Reshaping a minibinder against a Bacillales general stress protein

The starting design was a helical minibinder of 74 residues, lying against a general stress protein from Bacillales.

Target: MSSESLKERIAEVLKLNRIGVLSTIKDNRPYARYMTFHHEGFTLFTPTVEDTHKVEDIEDNPYVHILLGYEERERGEAFIEVEAEAETATNPDDRKKAWSEKVAEKYSGPEDERFIVLVCRPSVIRYRNDDEPESAEEIHL

Starting binder: SYREYVESFPNFDEAVAEIRKFPKGDELRRALIRALAYVSVQFDASDAELEELLAMAEEAGDPGTIIMLRDLLQ

Backbone model:
């Protein structure tokens, strides 16, 4: 498909899916967990807890992978594989992009010291449909 | 799809009530619990609502959904 059609399909997956799996690296070993994601363009934002291993892991090695998409047992839906570099948000605008009613239950505002947001800036996004697992459709950013 | 079905309810509590109509141990009930967990963010589900759904996932014996909900509750 064309590059613009592919970007539209990727944007649709980002629009429809708010939960994904973030993989991080610690001492050359992968660790993964479900996270809630917000997005602006292709940049992903996820709230996280300050005292988790993933914040320290990202400071030591910023390369992450994000799997985003939902798969029902009986048929596949589209999903994306995101290769990105992550960092802790350093400005108020980036923190606000991950703000929601859910996090407001725990934090006083986007400026709360306990409220940590990871910003994930993709270098490669692969579009996958599990009915065509050998398709290698991707964009480079 | 199961995702579309659970998304059709006006709020999280009504989706849970519908799921509870299926027998414990039913495969459809388990699939709907998983689907509701996946779209829980779209409902702005509270920690209390996620904990209720986690209890249902534990009862259903679905380790993937249990892990997802525990991660979201951290």
């Amino acid at each position: 498909m064309s590059s613009e059609s592919l970007k539209e399909r990727i944007a649709e997956v980002l629009k429809l899916n708010r939960i994904g799996v973030l993989s991080t690296i610690k001492d050359n070993r992968p660790y993964a967990r479900y996270m809630t994601f917000h997005h602006e363009g292709f940049t992903l934002f996820t709230p996280t807890v300050e005292d988790t291993h993933k914040v320290e892991d990202i400071e030591d090695n910023p390369y992450v992978h994000i799997l985003l998409g939902y798969e029902e047992r009986e048929r596949g839906e589209a999903f994306i594989e995101v290769e990105a570099e992550a960092e802790t948000a350093t400005n108020p605008d980036d923190r606000k992009k991950a703000w929601s009613e859910k996090v407001a239950e725990k934090y006083s505002g986007p400026e709360d010291e306990r409220f940590i947001v990871l910003v994930c800036r993709p270098s490669v996004i692969r579009y996958r449909n599990d009915d065509e697992p050998e398709s290698a459709e991707e964009i480079h950013l | 799809s199961y995702r579309e079905y659970v998304e059709s309810f006006p709020n999280f509590d009504e989706a849970v009530a519908e799921i509870r109509k299926f027998p414990k141990g039913d495969e459809l009930r388990r699939a709907l619990i998983r689907a509701l967990a996946y779209v829980s963010v779209q409902f702005d589900a509270s920690d209390a609502e996620l904990e209720e759904l986690l209890a249902m996932a534990e009862e259903a014996g679905d380790p993937g959904t249990i892990i997802m909900l525990r991660d979201l509750l951290q």

The binder's N-terminus met the target loops carrying Asn17, Tyr70 and Glu72. Binder helix 3 laid Tyr38 and Val41 over target Ile19, helix 4 presented Asp47 to target Lys102 and Lys106, and helix 5 covered target Tyr34. All structures and binding changes here came from computer prediction, with nothing measured in the lab.

Each trial mutated the best binder so far, called the reference. Residues labelled "target" belong to the target, and all others to the binder.

Trial 1 combined Ser1 to His, Asp47 to Gln and Met68 to Ile, and predicted binding was far weaker than for the reference. Ser1 had hydrogen-bonded to target Glu72, Asp47 had formed salt bridges with target Lys102 and Lys106, and Met68 had rested on target Tyr34. Neutral glutamine cannot form salt bridges, but the variant had no reliable placement, so the cause stayed open.

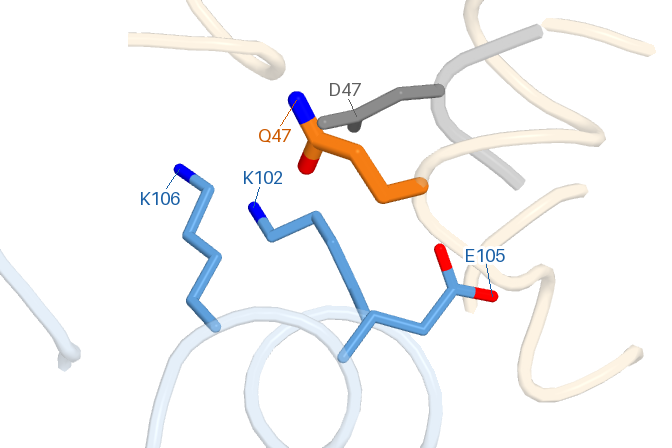
Asp47 to Gln near target Lys102, Glu105 and Lys106, with the old side chain gray, the new one orange and target residues blue. Each close-up shows one of several predicted models, with close polar atoms joined by dashes; the text counts only contacts that most of the models share.

When trial 2 introduced Glu7 to Ala, Val41 to Ala and Phe43 to Arg, predicted affinity rose. Position 7 in helix 1 and position 43 in helix 3 had no consistent target contact before or after. Val41 had touched target Arg18, Ile19 and Thr36, whereas alanine kept only Ile19. The binder shifted, bringing Ser1 and Arg3 to target Glu74. A smaller side chain may have let helix 3 settle differently, though no mutation was tested alone. This variant became the reference.

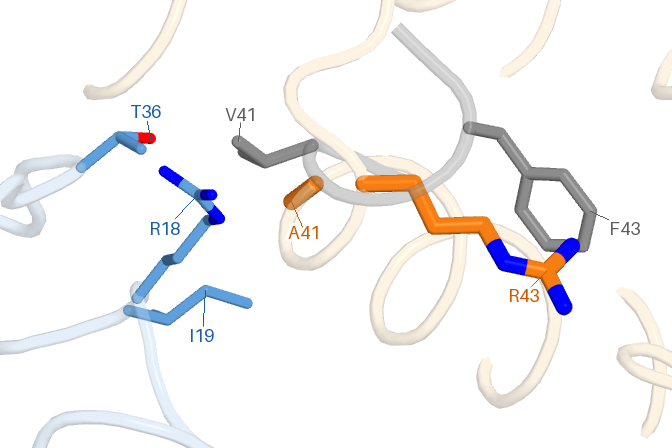
Val41 to Ala and Phe43 to Arg, with target Arg18, Ile19 and Thr36.

For trial 3, with Tyr38 to His, Gln42 to Asn and Asp47 to Ser, the computed verdict was improved binding. In helix 3, histidine kept target Ile19 and traded contacts with target Asn17, Glu71 and Glu72 for packing on target Tyr70. The shorter Asn42 lay against target Leu16, giving up glutamine's hydrogen bonds to the target backbone at Leu16, Arg18 and Ile19. Ser47 lost the lysine salt bridges but hydrogen-bonded to target Glu105, plausibly an easier neighbour for a hydroxyl than for an acid. All three mutations were carried forward.

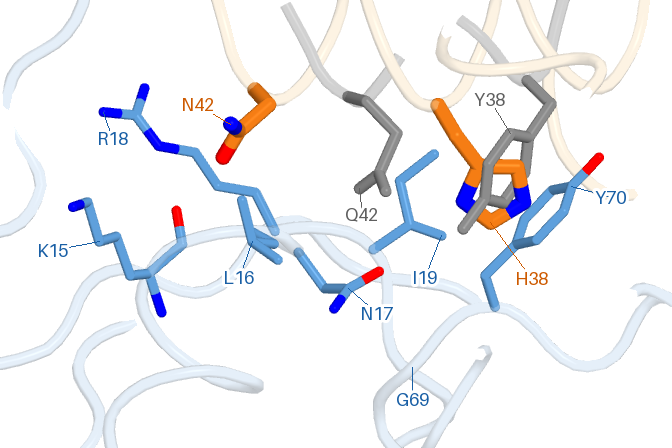
Gln42 to Asn and Tyr38 to His, with target Lys15 through Ile19, Gly69 and Tyr70.

In trial 4, Ser1 to Tyr and Leu72 to Phe greatly weakened predicted binding. Ser1 had only grazed the target, but Leu72 in helix 5 had nestled against target Ile19, Tyr34 and Met35. A rigid ring may fit that hydrophobic patch poorly, although no dependable complex emerged to show it.

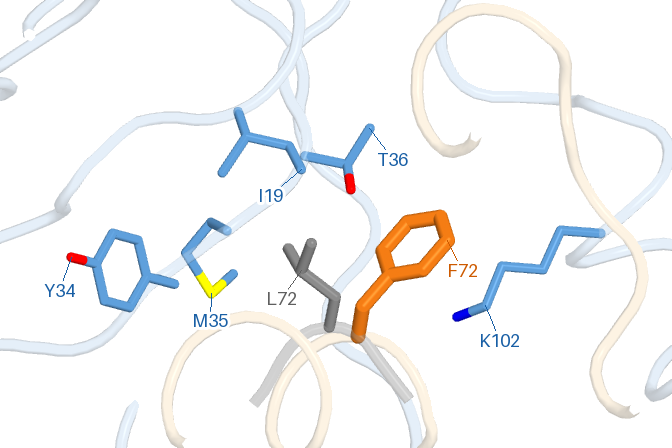
Leu72 to Phe among target Ile19, Tyr34, Met35, Thr36 and Lys102.

Trial 5 made Arg3 to Tyr, Asp44 to Glu and Asp71 to Ser, and binding looked far weaker in the prediction. Arg3 in helix 1 had hydrogen-bonded to target Leu16 and Asn17, packed on target Tyr70 and paired with target Glu77. Tyrosine lacks the charge for that pairing. Asp44, in the loop after helix 3, had bonded to the backbone of target Glu101, and Asp71 in helix 5 to that of target Tyr34. The variant's position was too uncertain to separate these effects.

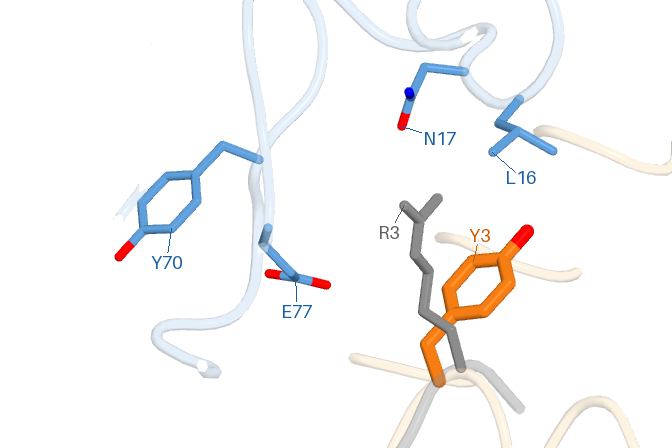
Arg3 to Tyr beside target Leu16, Asn17, Tyr70 and Glu77.

With Ala35 to Val, Leu50 to Ala and Asp71 to Phe in trial 6, expected affinity fell steeply. Val35 in helix 3 lost alanine's light touch on target Tyr70, and Ala50 in helix 4 no longer reached target Lys102. Phe71 lay against target Arg33 and Tyr34, but its ring could not reproduce aspartate's backbone hydrogen bond. The added hydrophobic surface apparently did not make up for these losses.

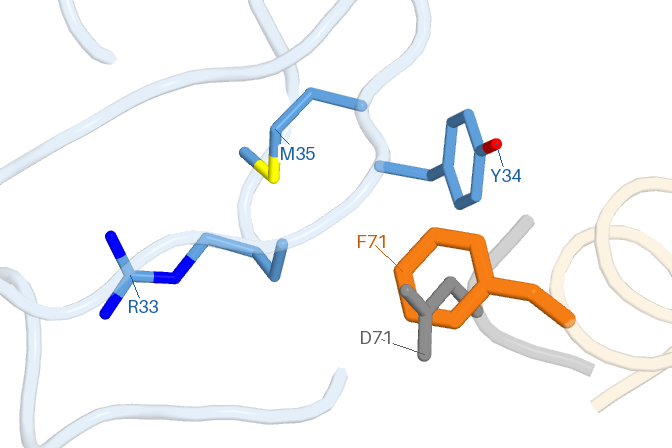
Asp71 to Phe beside target Arg33, Tyr34 and Met35.

Trial 7 paired Leu32 to Arg with Ile67 to Gln, and binding was predicted to improve. Position 32 in helix 3 stayed clear of the target, while position 67 in helix 5 went from no regular contact to brushing target Tyr34. These contacts hardly explain the gain. Elsewhere, Asp44 acquired hydrogen bonds to target Ser100 and the backbone of target Lys102, so the effect may have been indirect. Both mutations entered the reference.

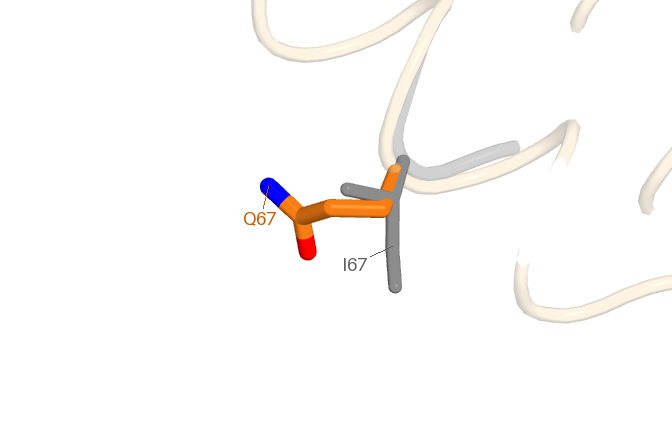
Ile67 to Gln, with no target residue near enough to be drawn.

The predicted consequence of Arg3 to Met and Ala45 to Val in trial 8 was much weaker binding. Methionine is long, but lacks arginine's charge and hydrogen-bond donors. It merely skimmed target Glu71, and His38 came away from target Ile19 and Tyr70. Loop position 45 grazed target Lys102 either way, making Arg3 the likelier source of the loss.

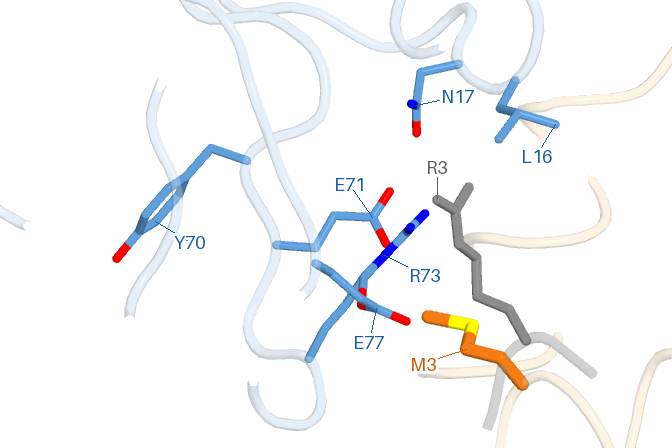
Arg3 to Met, with target Leu16, Asn17, Tyr70, Glu71, Arg73 and Glu77.

Trial 9 brought together Tyr2 to Asn, Arg3 to Thr and Leu72 to Phe, and modelled binding was far below the reference. Tyr2 in helix 1 had packed on target Glu72 and Glu74. Shortening both it and Arg3 probably stripped the N-terminus of its reach while the Leu72 patch was also altered, but the variant could not be placed with confidence.

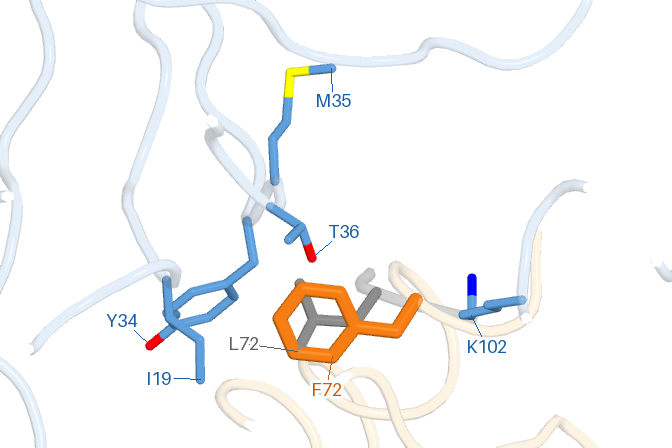
Leu72 to Phe, with target Ile19, Tyr34, Met35, Thr36 and Lys102.

When trial 10 put in Tyr2 to Phe and Arg3 to Ser, computed affinity dropped sharply. Phe2 kept the ring yet made only glancing contact with target Glu74. Ser3 hydrogen-bonded to target Arg73 in place of arginine's whole network. Ala35 and His38 also left target Tyr70, suggesting that the N-terminus helped seat helix 3.

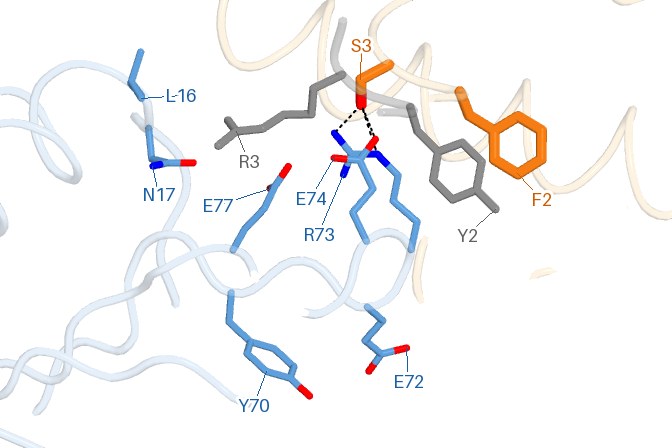
Arg3 to Ser and Tyr2 to Phe, with target Leu16, Asn17, Tyr70, Glu72, Arg73, Glu74 and Glu77.

For Ala35 to Arg, Gln67 to Glu and Asp71 to Lys in trial 11, the prediction was greatly worsened binding. Ala35 had sat against target Tyr70, perhaps with little room for arginine. Glu67 added a charge near target Tyr34, and Lys71 reversed one beside target Arg33, where repulsion is plausible. No trustworthy arrangement was available to check either idea.

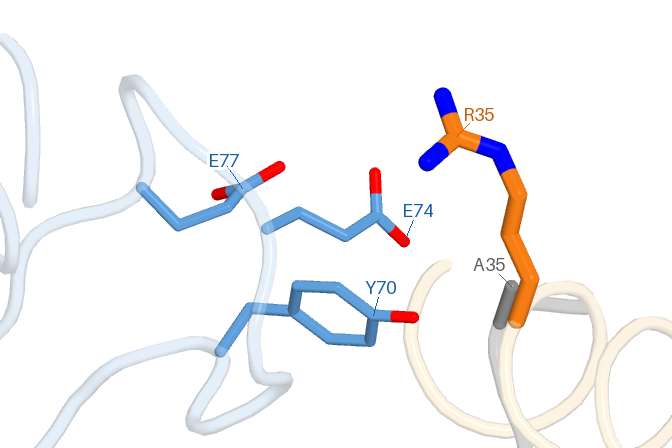
Ala35 to Arg near target Tyr70, Glu74 and Glu77, with the variant overlaid on the reference pose.

In trial 12, Tyr2 to Gly and Ala37 to Lys led to a large predicted loss of binding. Lys37 in helix 3 exchanged a faint contact with target Ile19 for a salt bridge to target Glu71. However, glycine lost the tyrosine's packing, and Arg3, though unchanged, let go of target Leu16, Asn17 and Tyr70. The new charge pair seemed a poor trade for that anchor.

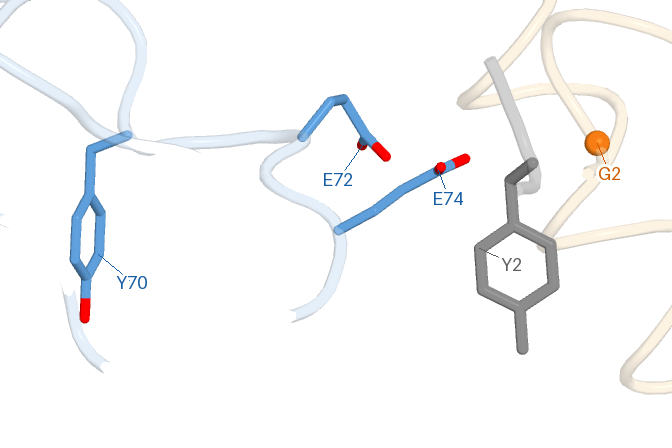
Tyr2 to Gly beside target Tyr70, Glu72 and Glu74.

Trial 13 restored starting residues through His38 to Tyr, Asn42 to Gln and Gln67 to Ile, and predicted binding was far weaker than for the reference. Tyr38 and Gln42 hydrogen-bonded to target Asn17, Gln42 also bound the nearby target backbone, and Ile67 packed on target Tyr34. Yet positions 3, 35 and 38 all lost target Tyr70, and Arg3 switched from target Glu77 to Glu72. The longer helix 3 side chains may have won their hydrogen bonds at the expense of overall fit.

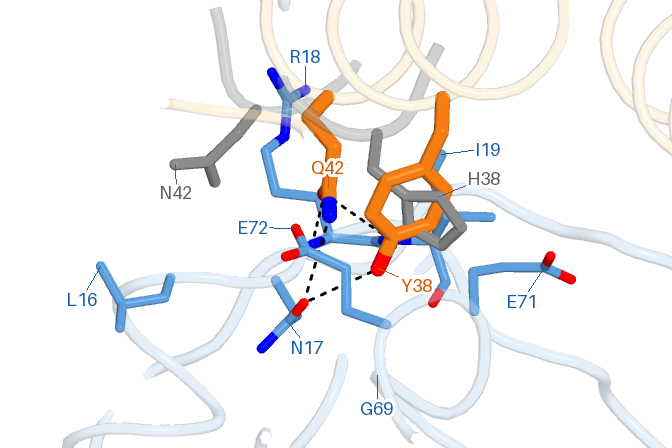
Asn42 to Gln and His38 to Tyr, with target Leu16 through Ile19, Gly69, Glu71 and Glu72.

Once trial 14 introduced Ala31 to Ile, Ala35 to Gly and Ser46 to Tyr, expected affinity fell a long way. Loop residue Tyr46 packed on target Glu101 and Glu105, where serine had scarcely touched. In helix 3, however, neither Ile31 nor Gly35 kept its alanine's contact with target Tyr70, and Arg3 and His38 lost that ring too. Glycine removes the packing methyl group and tends to loosen helices, which may have contributed.

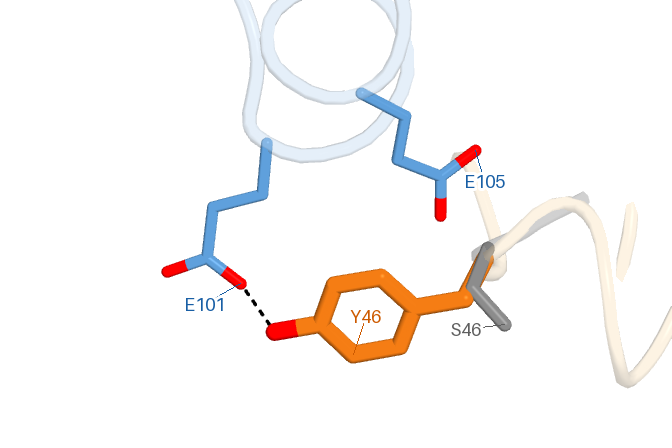
Ser46 to Tyr beside target Glu101 and Glu105.

The computed verdict on trial 15, Ser1 to Tyr, Ala31 to Asn and Asp71 to Ile, was much poorer binding. Ser1 and Ala31 had been marginal contacts. Isoleucine cannot offer aspartate's hydrogen bond to target Tyr34, which made position 71 a suspect, though the binder's placement was unresolved.

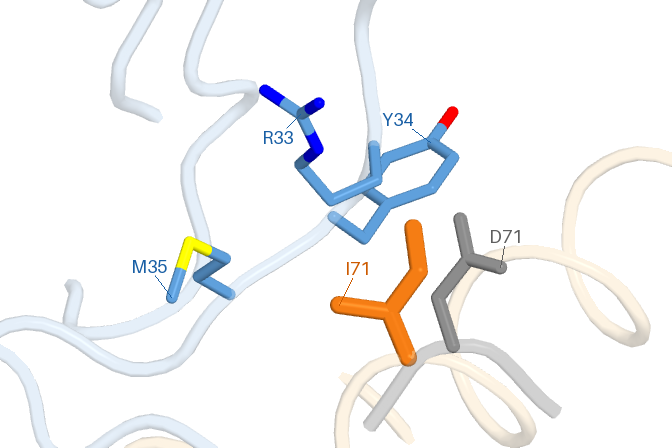
Asp71 to Ile near target Arg33, Tyr34 and Met35, with the variant overlaid on the reference pose.

In trial 16, Tyr2 to Arg, Ala41 to Lys and Leu72 to Lys severely weakened modelled binding, leaving no credible complex. Arginine might seem suited to target Glu72 and Glu74, where Tyr2 had lain. But Ala41 and Leu72 had both packed on target Ile19, and burying lysine charges there would probably be costly.

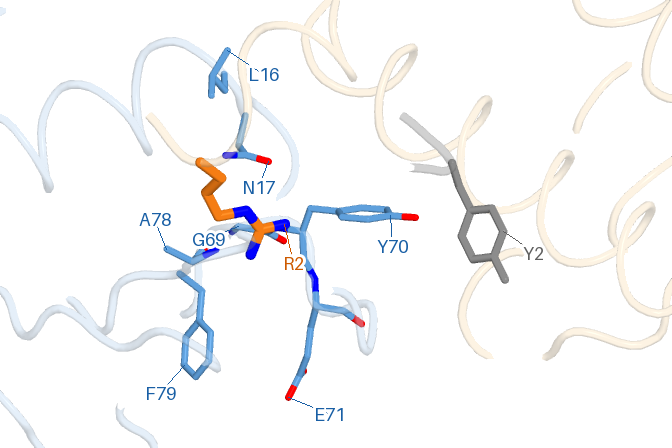
Tyr2 to Arg near target Leu16, Asn17 and Gly69 through Glu71, with the variant overlaid on the reference pose.

Trial 17 made Leu50 to Phe, Leu72 to Phe and Leu73 to Val, and predicted binding was far lower than for the reference. Leu50 had packed on target Lys102, and Leu73 had brushed target Lys106. As with the earlier Phe72 variants, no reliable pose formed. All the replacements were hydrophobic, so shape probably mattered, though Phe72 was never tested alone.

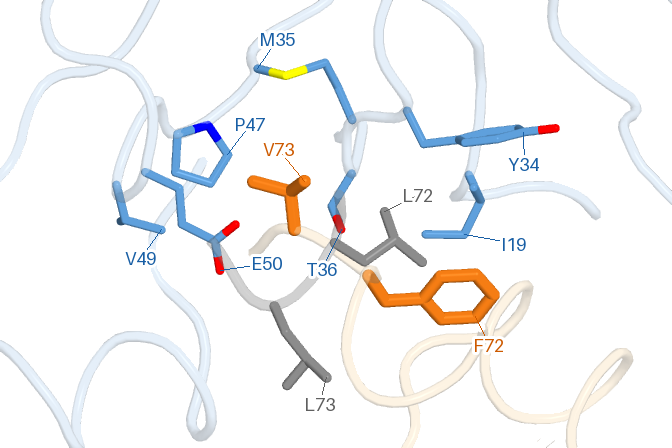
Leu72 to Phe and Leu73 to Val, with target Ile19, Tyr34, Met35, Thr36, Pro47, Val49 and Glu50.

When trial 18 introduced Tyr2 to Phe, Asp44 to Gln and Asp71 to Arg, computed affinity fell heavily and the placement became uncertain. Glutamine removed a like charge near target Glu101, but may have been too long for aspartate's hydrogen bonds to target Ser100 through Lys102. Losing the Tyr2 hydroxyl or placing Arg71 beside target Arg33 could equally have been responsible.

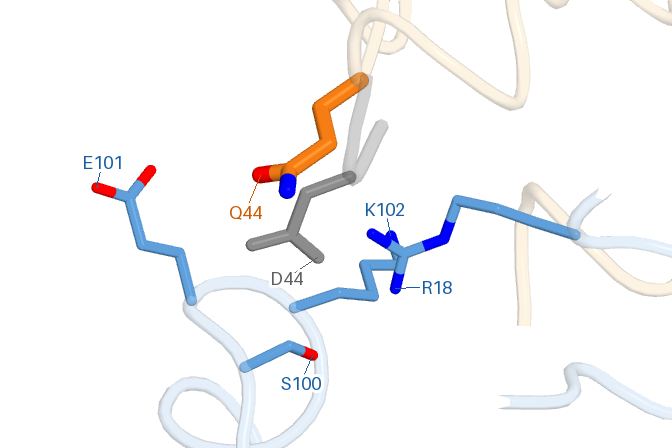
Asp44 to Gln among target Arg18, Ser100, Glu101 and Lys102.

For His38 to Tyr, Asp44 to Glu and Ser47 to Asp in trial 19, binding was predicted to worsen, though less drastically. Glu44 reached a salt bridge with target Arg18 but gave up aspartate's bonds to the target backbone. Asp47 regained target Lys102 and Lys106, at the price of a like charge beside target Glu105. Tyr38 again favoured target Asn17, Glu71 and Glu72, while Arg3 and Ala35 lost target Tyr70. The extra salt bridges apparently did not compensate.

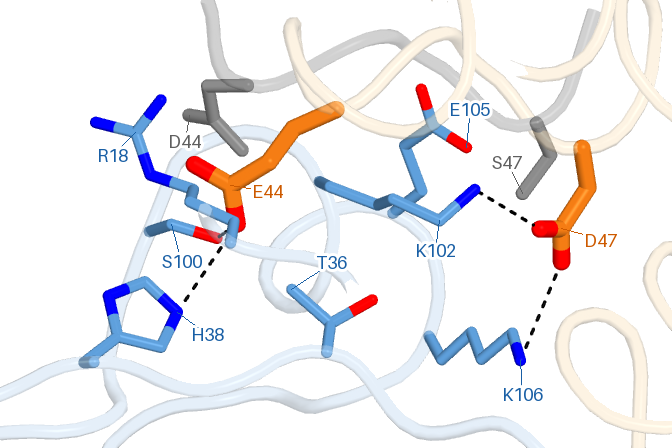
Asp44 to Glu and Ser47 to Asp, with target Arg18, Thr36, His38, Ser100, Lys102, Glu105 and Lys106.

The best design was that of trial 7, with a confidently modelled interface and far stronger predicted binding than the start. It carried Glu7 to Ala, Leu32 to Arg, Tyr38 to His, Val41 to Ala, Gln42 to Asn, Phe43 to Arg, Asp47 to Ser and Ile67 to Gln.

Final binder: SYREYVASFPNFDEAVAEIRKFPKGDELRRARIRALAHVSANRDASSAELEELLAMAEEAGDPGTIQMLRDLLQ

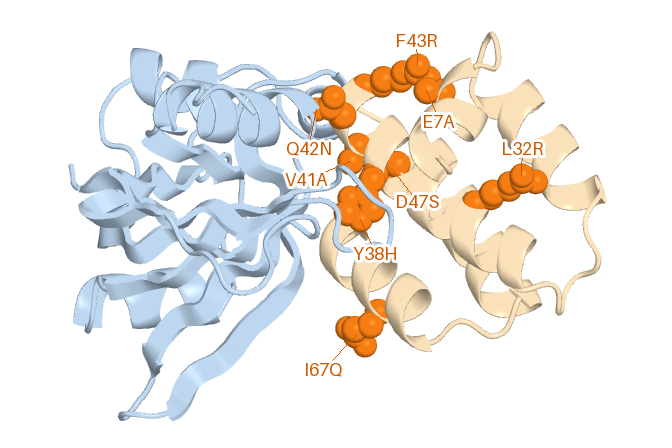
The whole final complex, with the target pale blue, the binder pale orange and side chains that differ from the start as orange spheres.

Because mutations came in groups, the lessons for single positions are inferences. The predictions favour an N-terminal anchor in which Tyr2 lies on target Glu72 and Glu74, and a long, positive Arg3 links target Leu16, Asn17, Tyr70 and Glu77. Along helix 3 they favour compact side chains, with Ala35, His38, Ala41 and Asn42 fitting against target Tyr70, Ile19 and Leu16. They also favour a short Asp44 bonding to the target Ser100 to Lys102 stretch, a neutral Ser47 at target Glu105 and Leu50 on target Lys102. In helix 5, Met68 and Leu72 supply flexible hydrophobic cover for target Ile19 and Tyr34, with Asp71 bonding to the backbone of the latter.

The predictions disfavour replacing Tyr2, Arg3 or Asp71, putting a ring at position 72, and placing charges against target Ile19. They also argue against adding salt bridges or hydrogen bonds at the cost of packing on target Tyr70, some of which was lost in every weaker variant that still had a clear pose.